Client: The target is a SET domain-containing protein from Dacrymycetaceae: MHYGNKDTWAVADRAQVNPVWTIDDDACTSLRSGVLDKEADSYCAVIDDIHAGQEIVGRYTFDMKGTFQPRRALLHARKQIIKEAERMGCNVLIREGWSVTVLRRGDKDLRIEVVYRARPAQSEGIRSAKEPPFLNYLPPK

The starting minibinder is: EIEQAVHPNDDSAYIIIELDGKQVEVEFSSEESLFEFMDNLDFETIRKLLNGEEIDIDAERIRLLN

Consultant: None of these binders has been made or tested, so every structure and binding outcome is a prediction.

Client: Tell me what Ser12Asp + Arg47Thr does to affinity for the target.

Consultant: It lowers predicted affinity sharply, and the starting design remains the incumbent. Binder Ser12, in a loop, grazes target Asp63, Met64 and Lys65, while Arg47, in the second helix, lies near target Arg87. Removing that positive pairing looks helpful, but Asp12 may create a repulsion with Asp63. The variant cannot be placed reliably, so this is conjecture.

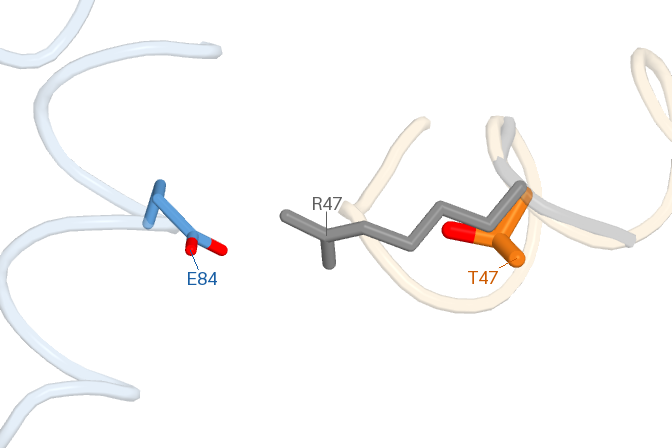
Arg47Thr is overlaid on the earlier pose near target Glu84, with the old side chain gray, the new one orange and target residues blue. Each close-up shows one of several predicted models, with close polar atoms joined by dashes; some don't hold up in repeat predictions, and the text doesn't count them.

Client: How should Glu32Asp + Phe35Gln rank against the incumbent?

Consultant: Far below it in predicted binding, with no dependable pose. In the binder's first helix, Glu32 forms a salt bridge with target Arg72, and Phe35 rests against target Phe62, Met64, Phe68, Arg72 and His76. Aspartate has less reach, and polar glutamine is probably a poor substitute for a ring in that largely nonpolar patch.

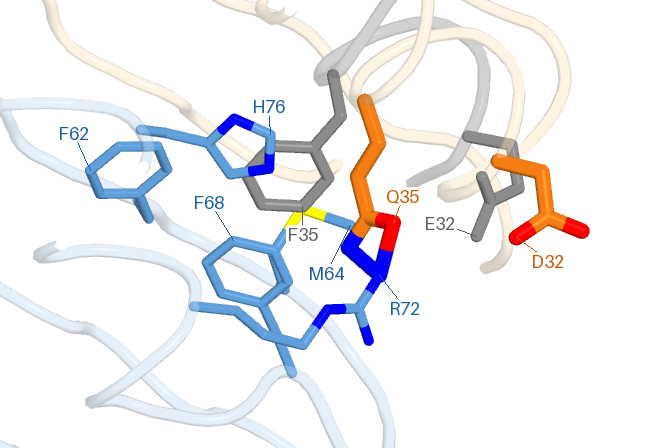
Glu32Asp and Phe35Gln are shown with target Phe62, Met64, Phe68, Arg72 and His76.

Client: Does His7Lys + Ala13Gly weaken or strengthen the association?

Consultant: It is predicted to weaken it greatly, leaving the binding position uncertain. Binder His7 is a loop residue without a lasting target contact, but Ala13, in the first strand, touches target Met64. Glycine removes that methyl group and may loosen the strand.

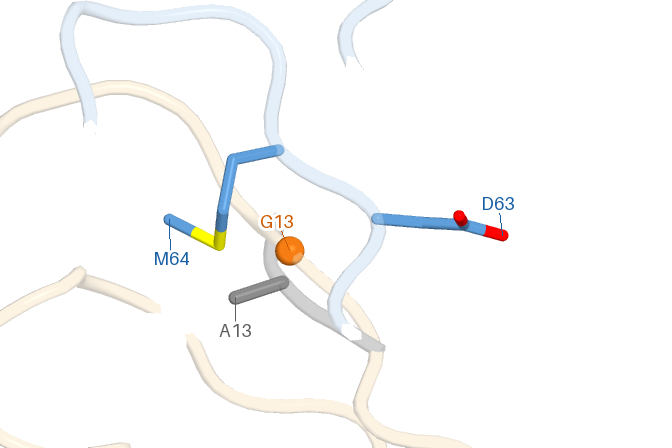
Ala13Gly is shown with target Asp63 and Met64.

Client: Is the Ile16Val + Phe43Met + Ile46Leu variant a weaker or stronger partner?

Consultant: Much weaker, the predictions suggest, and no convincing pose emerges. Binder Ile16 pairs with target Thr61 through its backbone, which valine could also do. In the second helix, Ile46 only brushes target Gln80, whereas Phe43 nestles among target Ile56, Gln80, Ile81 and Glu84. Trading that rigid ring for flexible methionine is my main suspect, though the changes cannot be separated.

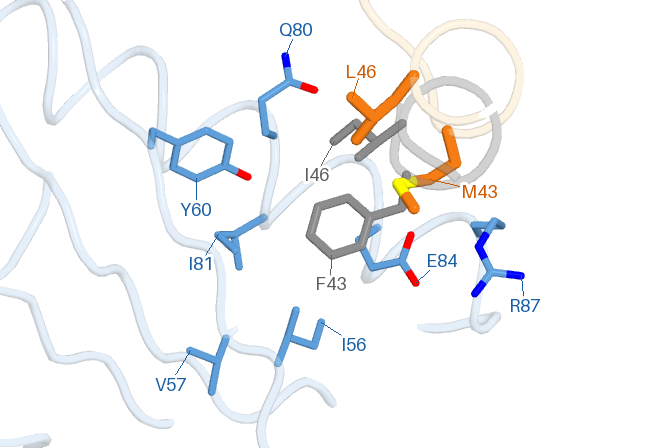
Phe43Met and Ile46Leu are shown with target residues including Ile56, Gln80, Ile81 and Glu84.

Client: What's the binding verdict on Glu32Lys + Leu34Phe?

Consultant: Unfavorable: far weaker predicted binding, without a trustworthy placement. Lysine puts a positive charge where the binder had a salt bridge to target Arg72. Nearby in the first helix, Leu34 fits against target Phe62 and Met64, where phenylalanine may be too bulky.

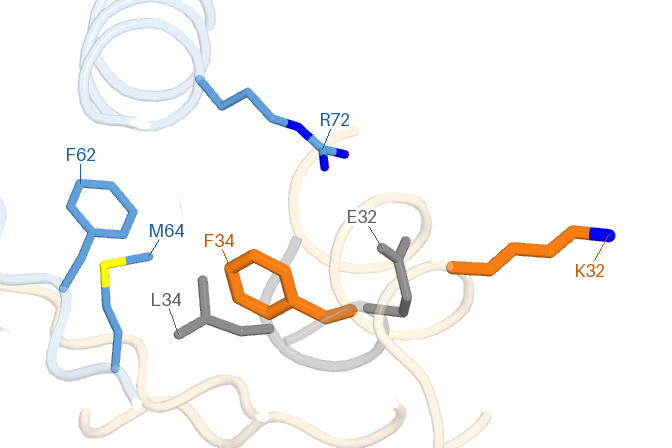
Glu32Lys and Leu34Phe are shown with target Phe62, Met64 and Arg72.

Client: Is binding preserved, improved or reduced following Gln4Pro + Tyr14His?

Consultant: Improved, by prediction, so this becomes the incumbent. Binder Gln4, in a loop, hydrogen-bonds to target Lys108; proline makes no lasting contact. On the first strand, His14 keeps tyrosine's backbone pairing and side-chain contact with target Asp63, and binder Asp10 now meets target Lys65. Proline might stiffen the loop, but the contacts do not clearly explain the gain.

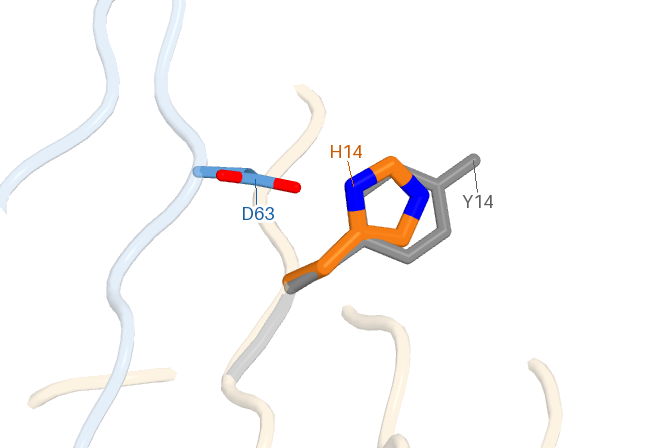
Tyr14His is shown with target Asp63.

Client: Tell me what Ile17Met + Leu41Arg does to affinity.

Consultant: Modelled affinity falls steeply. On the binder's strand, Met17 still contacts target Tyr60. But Leu41, in the loop between helices, leans on target Gln80 and makes backbone hydrogen bonds to Gln80 and Lys83, while arginine merely skims target His76 and Lys79. A positive charge probably suits this lysine-rich helix poorly. Binder Glu44 gains a salt bridge to target Arg87, but binder residues 10, 15 and 18 lose contacts.

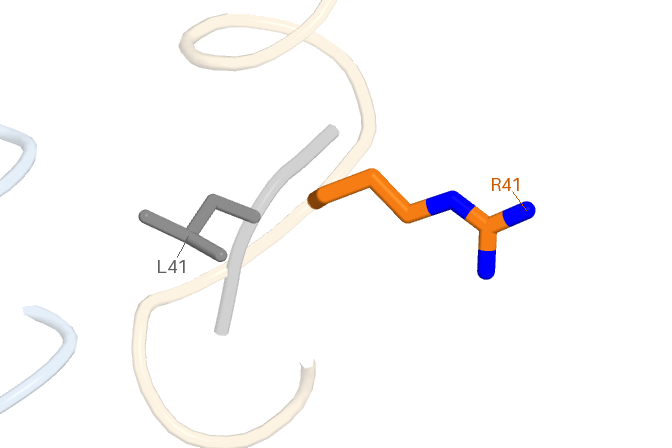
Leu41Arg is shown with the old binder overlaid on the new pose and no target residue close enough to draw.

Client: Where should Ile17Asp + Glu32Tyr rank against the incumbent?

Consultant: Well beneath it, with a large predicted loss and no reliable pose. Aspartate puts a charge where binder Ile17 covers the ring of target Tyr60, which is probably costly. Tyrosine at binder position 32 also cannot form the salt bridge to target Arg72.

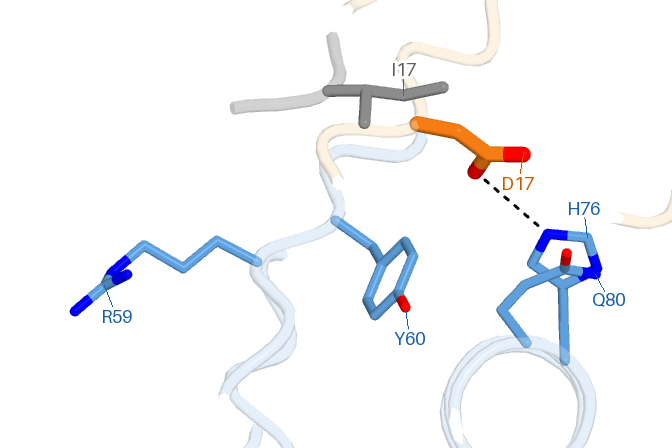
Ile17Asp is shown with target Arg59, Tyr60, His76 and Gln80.

Client: Does Ile16Tyr + Glu18His weaken or strengthen the association?

Consultant: Neither, as modelled, so the incumbent stays. Both binder strand positions keep their backbone hydrogen bonds, 16 with target Thr61 and 18 with target Arg59, and His18 still lies against Arg59. Tyr16 adds contact with target Thr61 and Asp63, while binder Asp10 and His14 lose some. Pairing through the backbone may explain the tolerance for such different side chains.

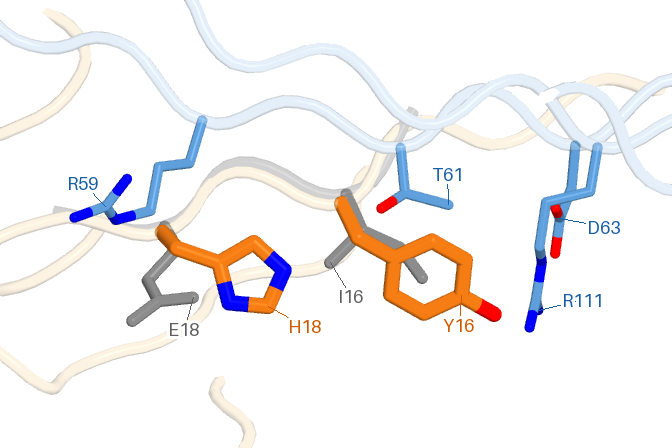
Ile16Tyr and Glu18His are shown with target Arg59, Thr61, Asp63 and Arg111.

Client: Is the Asp10Glu + Ile15Val + Phe35Trp variant a weaker or stronger partner?

Consultant: Stronger, it appears from the predictions, and all three changes carry forward. Binder Glu10 has only slight contact with target Lys65, and Val15 keeps target Phe62 but gives up Tyr60. Trp35 retains target Phe62, Met64, Arg72 and His76 and also reaches Ala73. Binder Asp39 gains contact with target His76 and a backbone hydrogen bond to Lys79. The larger ring plausibly fills the space between the target's strand and helix better, though its contribution is not isolated.

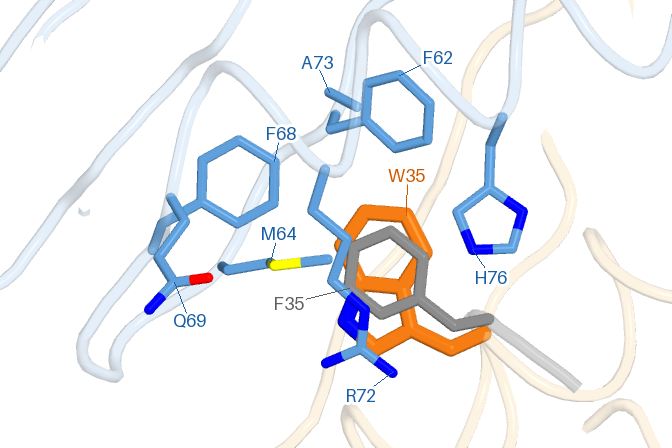
Phe35Trp is shown with target residues including Phe62, Met64, Arg72, Ala73 and His76.

Client: What's the verdict on Leu34Met + Met38Gln?

Consultant: Unfavorable: expected binding is much weaker, and the pose becomes uncertain. In the binder's first helix, Leu34 contacts target Phe62 and Met64, and Met38 lies among target Tyr60, Phe62 and His76. Glutamine has about methionine's length, but its polar amide probably fits badly among those rings. Met34 could contribute too.

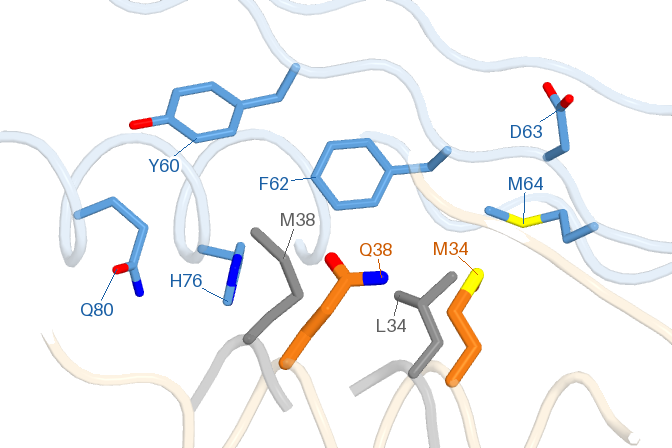
Leu34Met and Met38Gln are shown with target residues including Tyr60, Phe62, Met64 and His76.

Client: Is binding preserved, improved or reduced after Val15Phe + Leu34Ile?

Consultant: Greatly reduced, according to the predictions. Binder Phe15 adds target Tyr60 to its Phe62 contact, and Ile34 keeps target Phe62 and Met64. However, binder His14 loses a hydrogen bond to target Asp63, and binder Asp39 loses contact with target His76 and its backbone bond to Lys79. Extra bulk or altered branching may shift the binder, so touching more residues locally need not help.

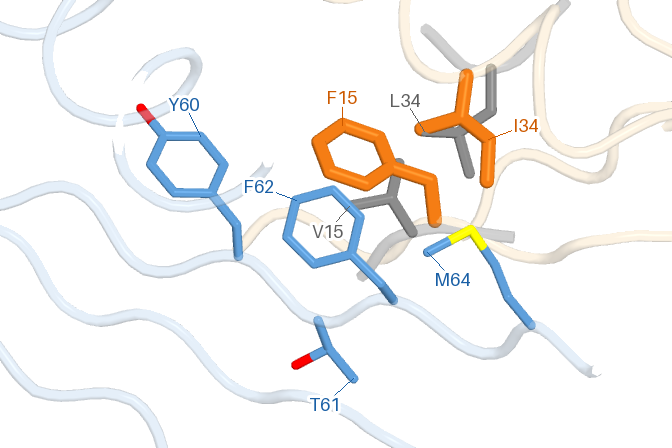
Val15Phe and Leu34Ile are shown with target Tyr60, Thr61, Phe62 and Met64.

Client: Tell me what Val15Ala + Asp39Glu does to affinity.

Consultant: It lowers the computed affinity. Binder Ala15 still touches target Phe62, with less surface to offer. In the first helix, Glu39 keeps aspartate's contact with target His76 and salt bridge to Lys79, but loses the backbone hydrogen bonds to Lys79 and Lys83. Binder His14 also loses a hydrogen bond to target Asp63. Preserving charge may not preserve fit.

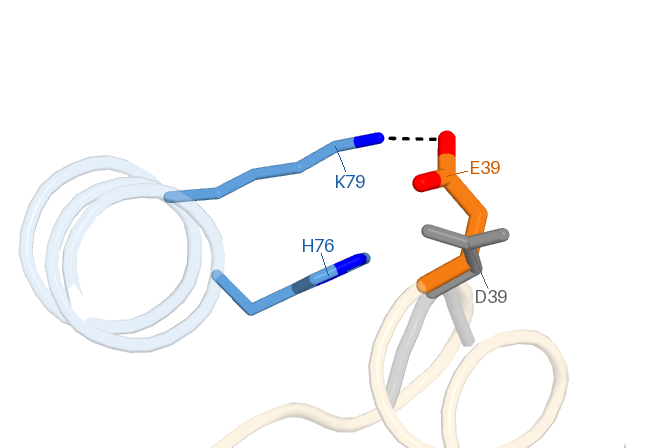
Asp39Glu is shown with target His76 and Lys79.

Client: How should Glu18Asp + Met38Ser rank against the incumbent?

Consultant: Far below it in modelled binding. Binder Asp18 retains both pairing and contact with target Arg59. Ser38 hydrogen-bonds to target His76 but gives up methionine's contacts with Tyr60 and Phe62 and the backbone bond to Gln80. Binder Trp35 and Asp39 also lose their close fit against His76. Serine likely leaves a hollow that its hydrogen bond cannot pay for.

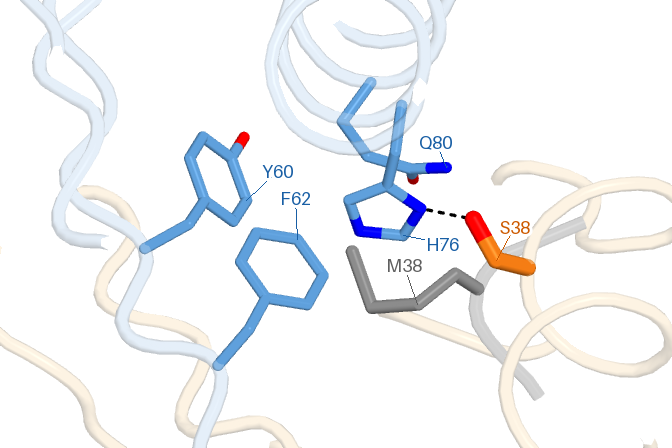
Met38Ser is shown with target Tyr60, Phe62, His76 and Gln80.

Client: Does His14Ile + Ile16Thr weaken or strengthen the association?

Consultant: It strengthens the predicted association, giving a new incumbent. Both binder positions keep their backbone pairing, with target Asp63 and Thr61 respectively. Ile14 loses histidine's side-chain interactions with Asp63, and binder Asp39 sits less closely against target His76, so contacts do not account for the gain. Isoleucine and threonine both branch near the backbone and favor strands, which may steady the pairing.

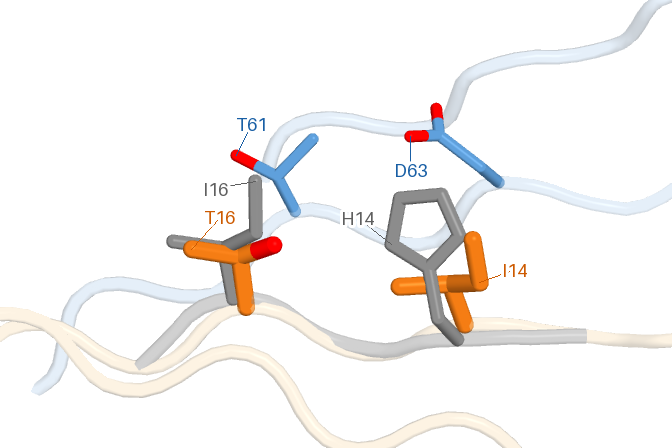
His14Ile and Ile16Thr are shown with target Thr61 and Asp63.

Client: Is the Glu10Asp + Glu31Asp variant a weaker or stronger partner?

Consultant: Apparently neither: predicted binding is about the same, and the incumbent stays. Either acid at binder position 10 just grazes target Lys65. In the first helix, Asp31 keeps the contact with target Met64 and adds a hydrogen bond to the backbone of target Gly66. That bond may be too exposed to water to add much.

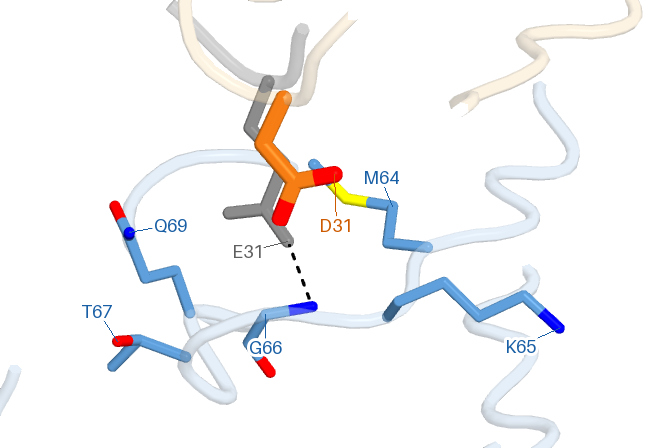
Glu31Asp is shown with target Met64, Lys65, Gly66, Thr67 and Gln69.

Client: What's the binding verdict on Asp39Glu + Ile46Asp?

Consultant: Unfavorable: weaker predicted binding. Binder Glu39 trades hydrogen bonds to target His76 and Lys79 for contact with His76, a salt bridge to Lys79 and a backbone bond to Lys83. Asp46 still brushes target Tyr60 but no longer Gln80. Binder Glu32 and Asp42 gain bonds to target Arg72 and Gln80, so the contacts leave the decline unexplained. A charge replacing isoleucine may unsettle the second helix, though Glu39 has now featured in both this setback and an earlier one.

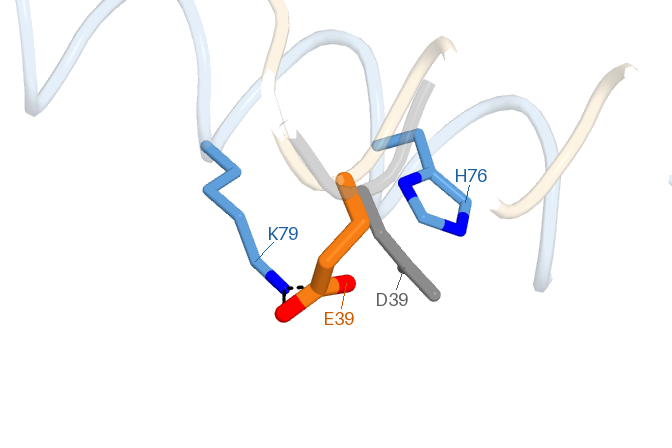
Asp39Glu is shown with target His76 and Lys79.

Client: Which design is best overall?

Consultant: The incumbent from round fifteen, with a confidently modelled interface and far better predicted binding than the start. It carries Gln4Pro + Asp10Glu + Tyr14Ile + Ile15Val + Ile16Thr + Phe35Trp.

Its sequence is: EIEPAVHPNEDSAIVTIELDGKQVEVEFSSEESLWEFMDNLDFETIRKLLNGEEIDIDAERIRLLN

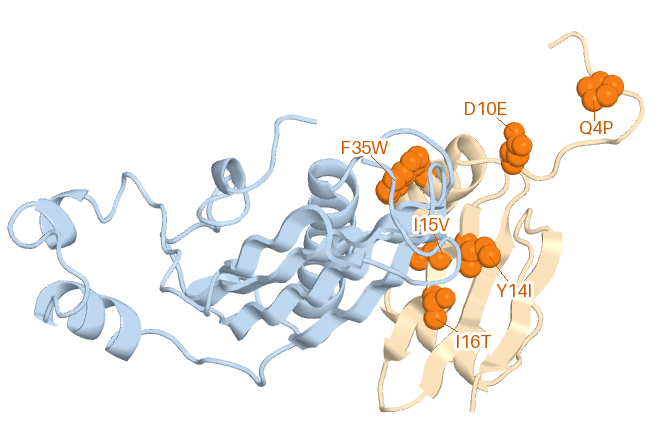
The final complex shows the target in pale blue and the binder in pale orange, with side chains that differ from the start as orange spheres.

Client: What does this target want from a binder?

Consultant: The predictions favor a strand whose backbone at positions 14, 16 and 18 pairs with target Asp63, Thr61 and Arg59. Side chains there can vary, with isoleucine at 14 and threonine at 16 doing best together. Between them, medium-sized branched residues, Val15 and Ile17, meet target Phe62 and Tyr60.

On the binder's helical side, they favor Leu34, a large aromatic at 35 and Met38 against the patch around target Tyr60, Phe62, Met64 and His76. Short, acidic Asp39, nonpolar Leu41 and aromatic Phe43 follow the target's helix from His76 to Glu84.

They argue against polar replacements at 17, 35 and 38, arginine at 41, glutamate at 39, and a much larger or smaller residue at 15. Replacing Glu32 or Leu34 also accompanies large predicted losses, although Glu32's salt bridge is absent from the final model. Every round combines changes, so these preferences for individual positions remain inferences.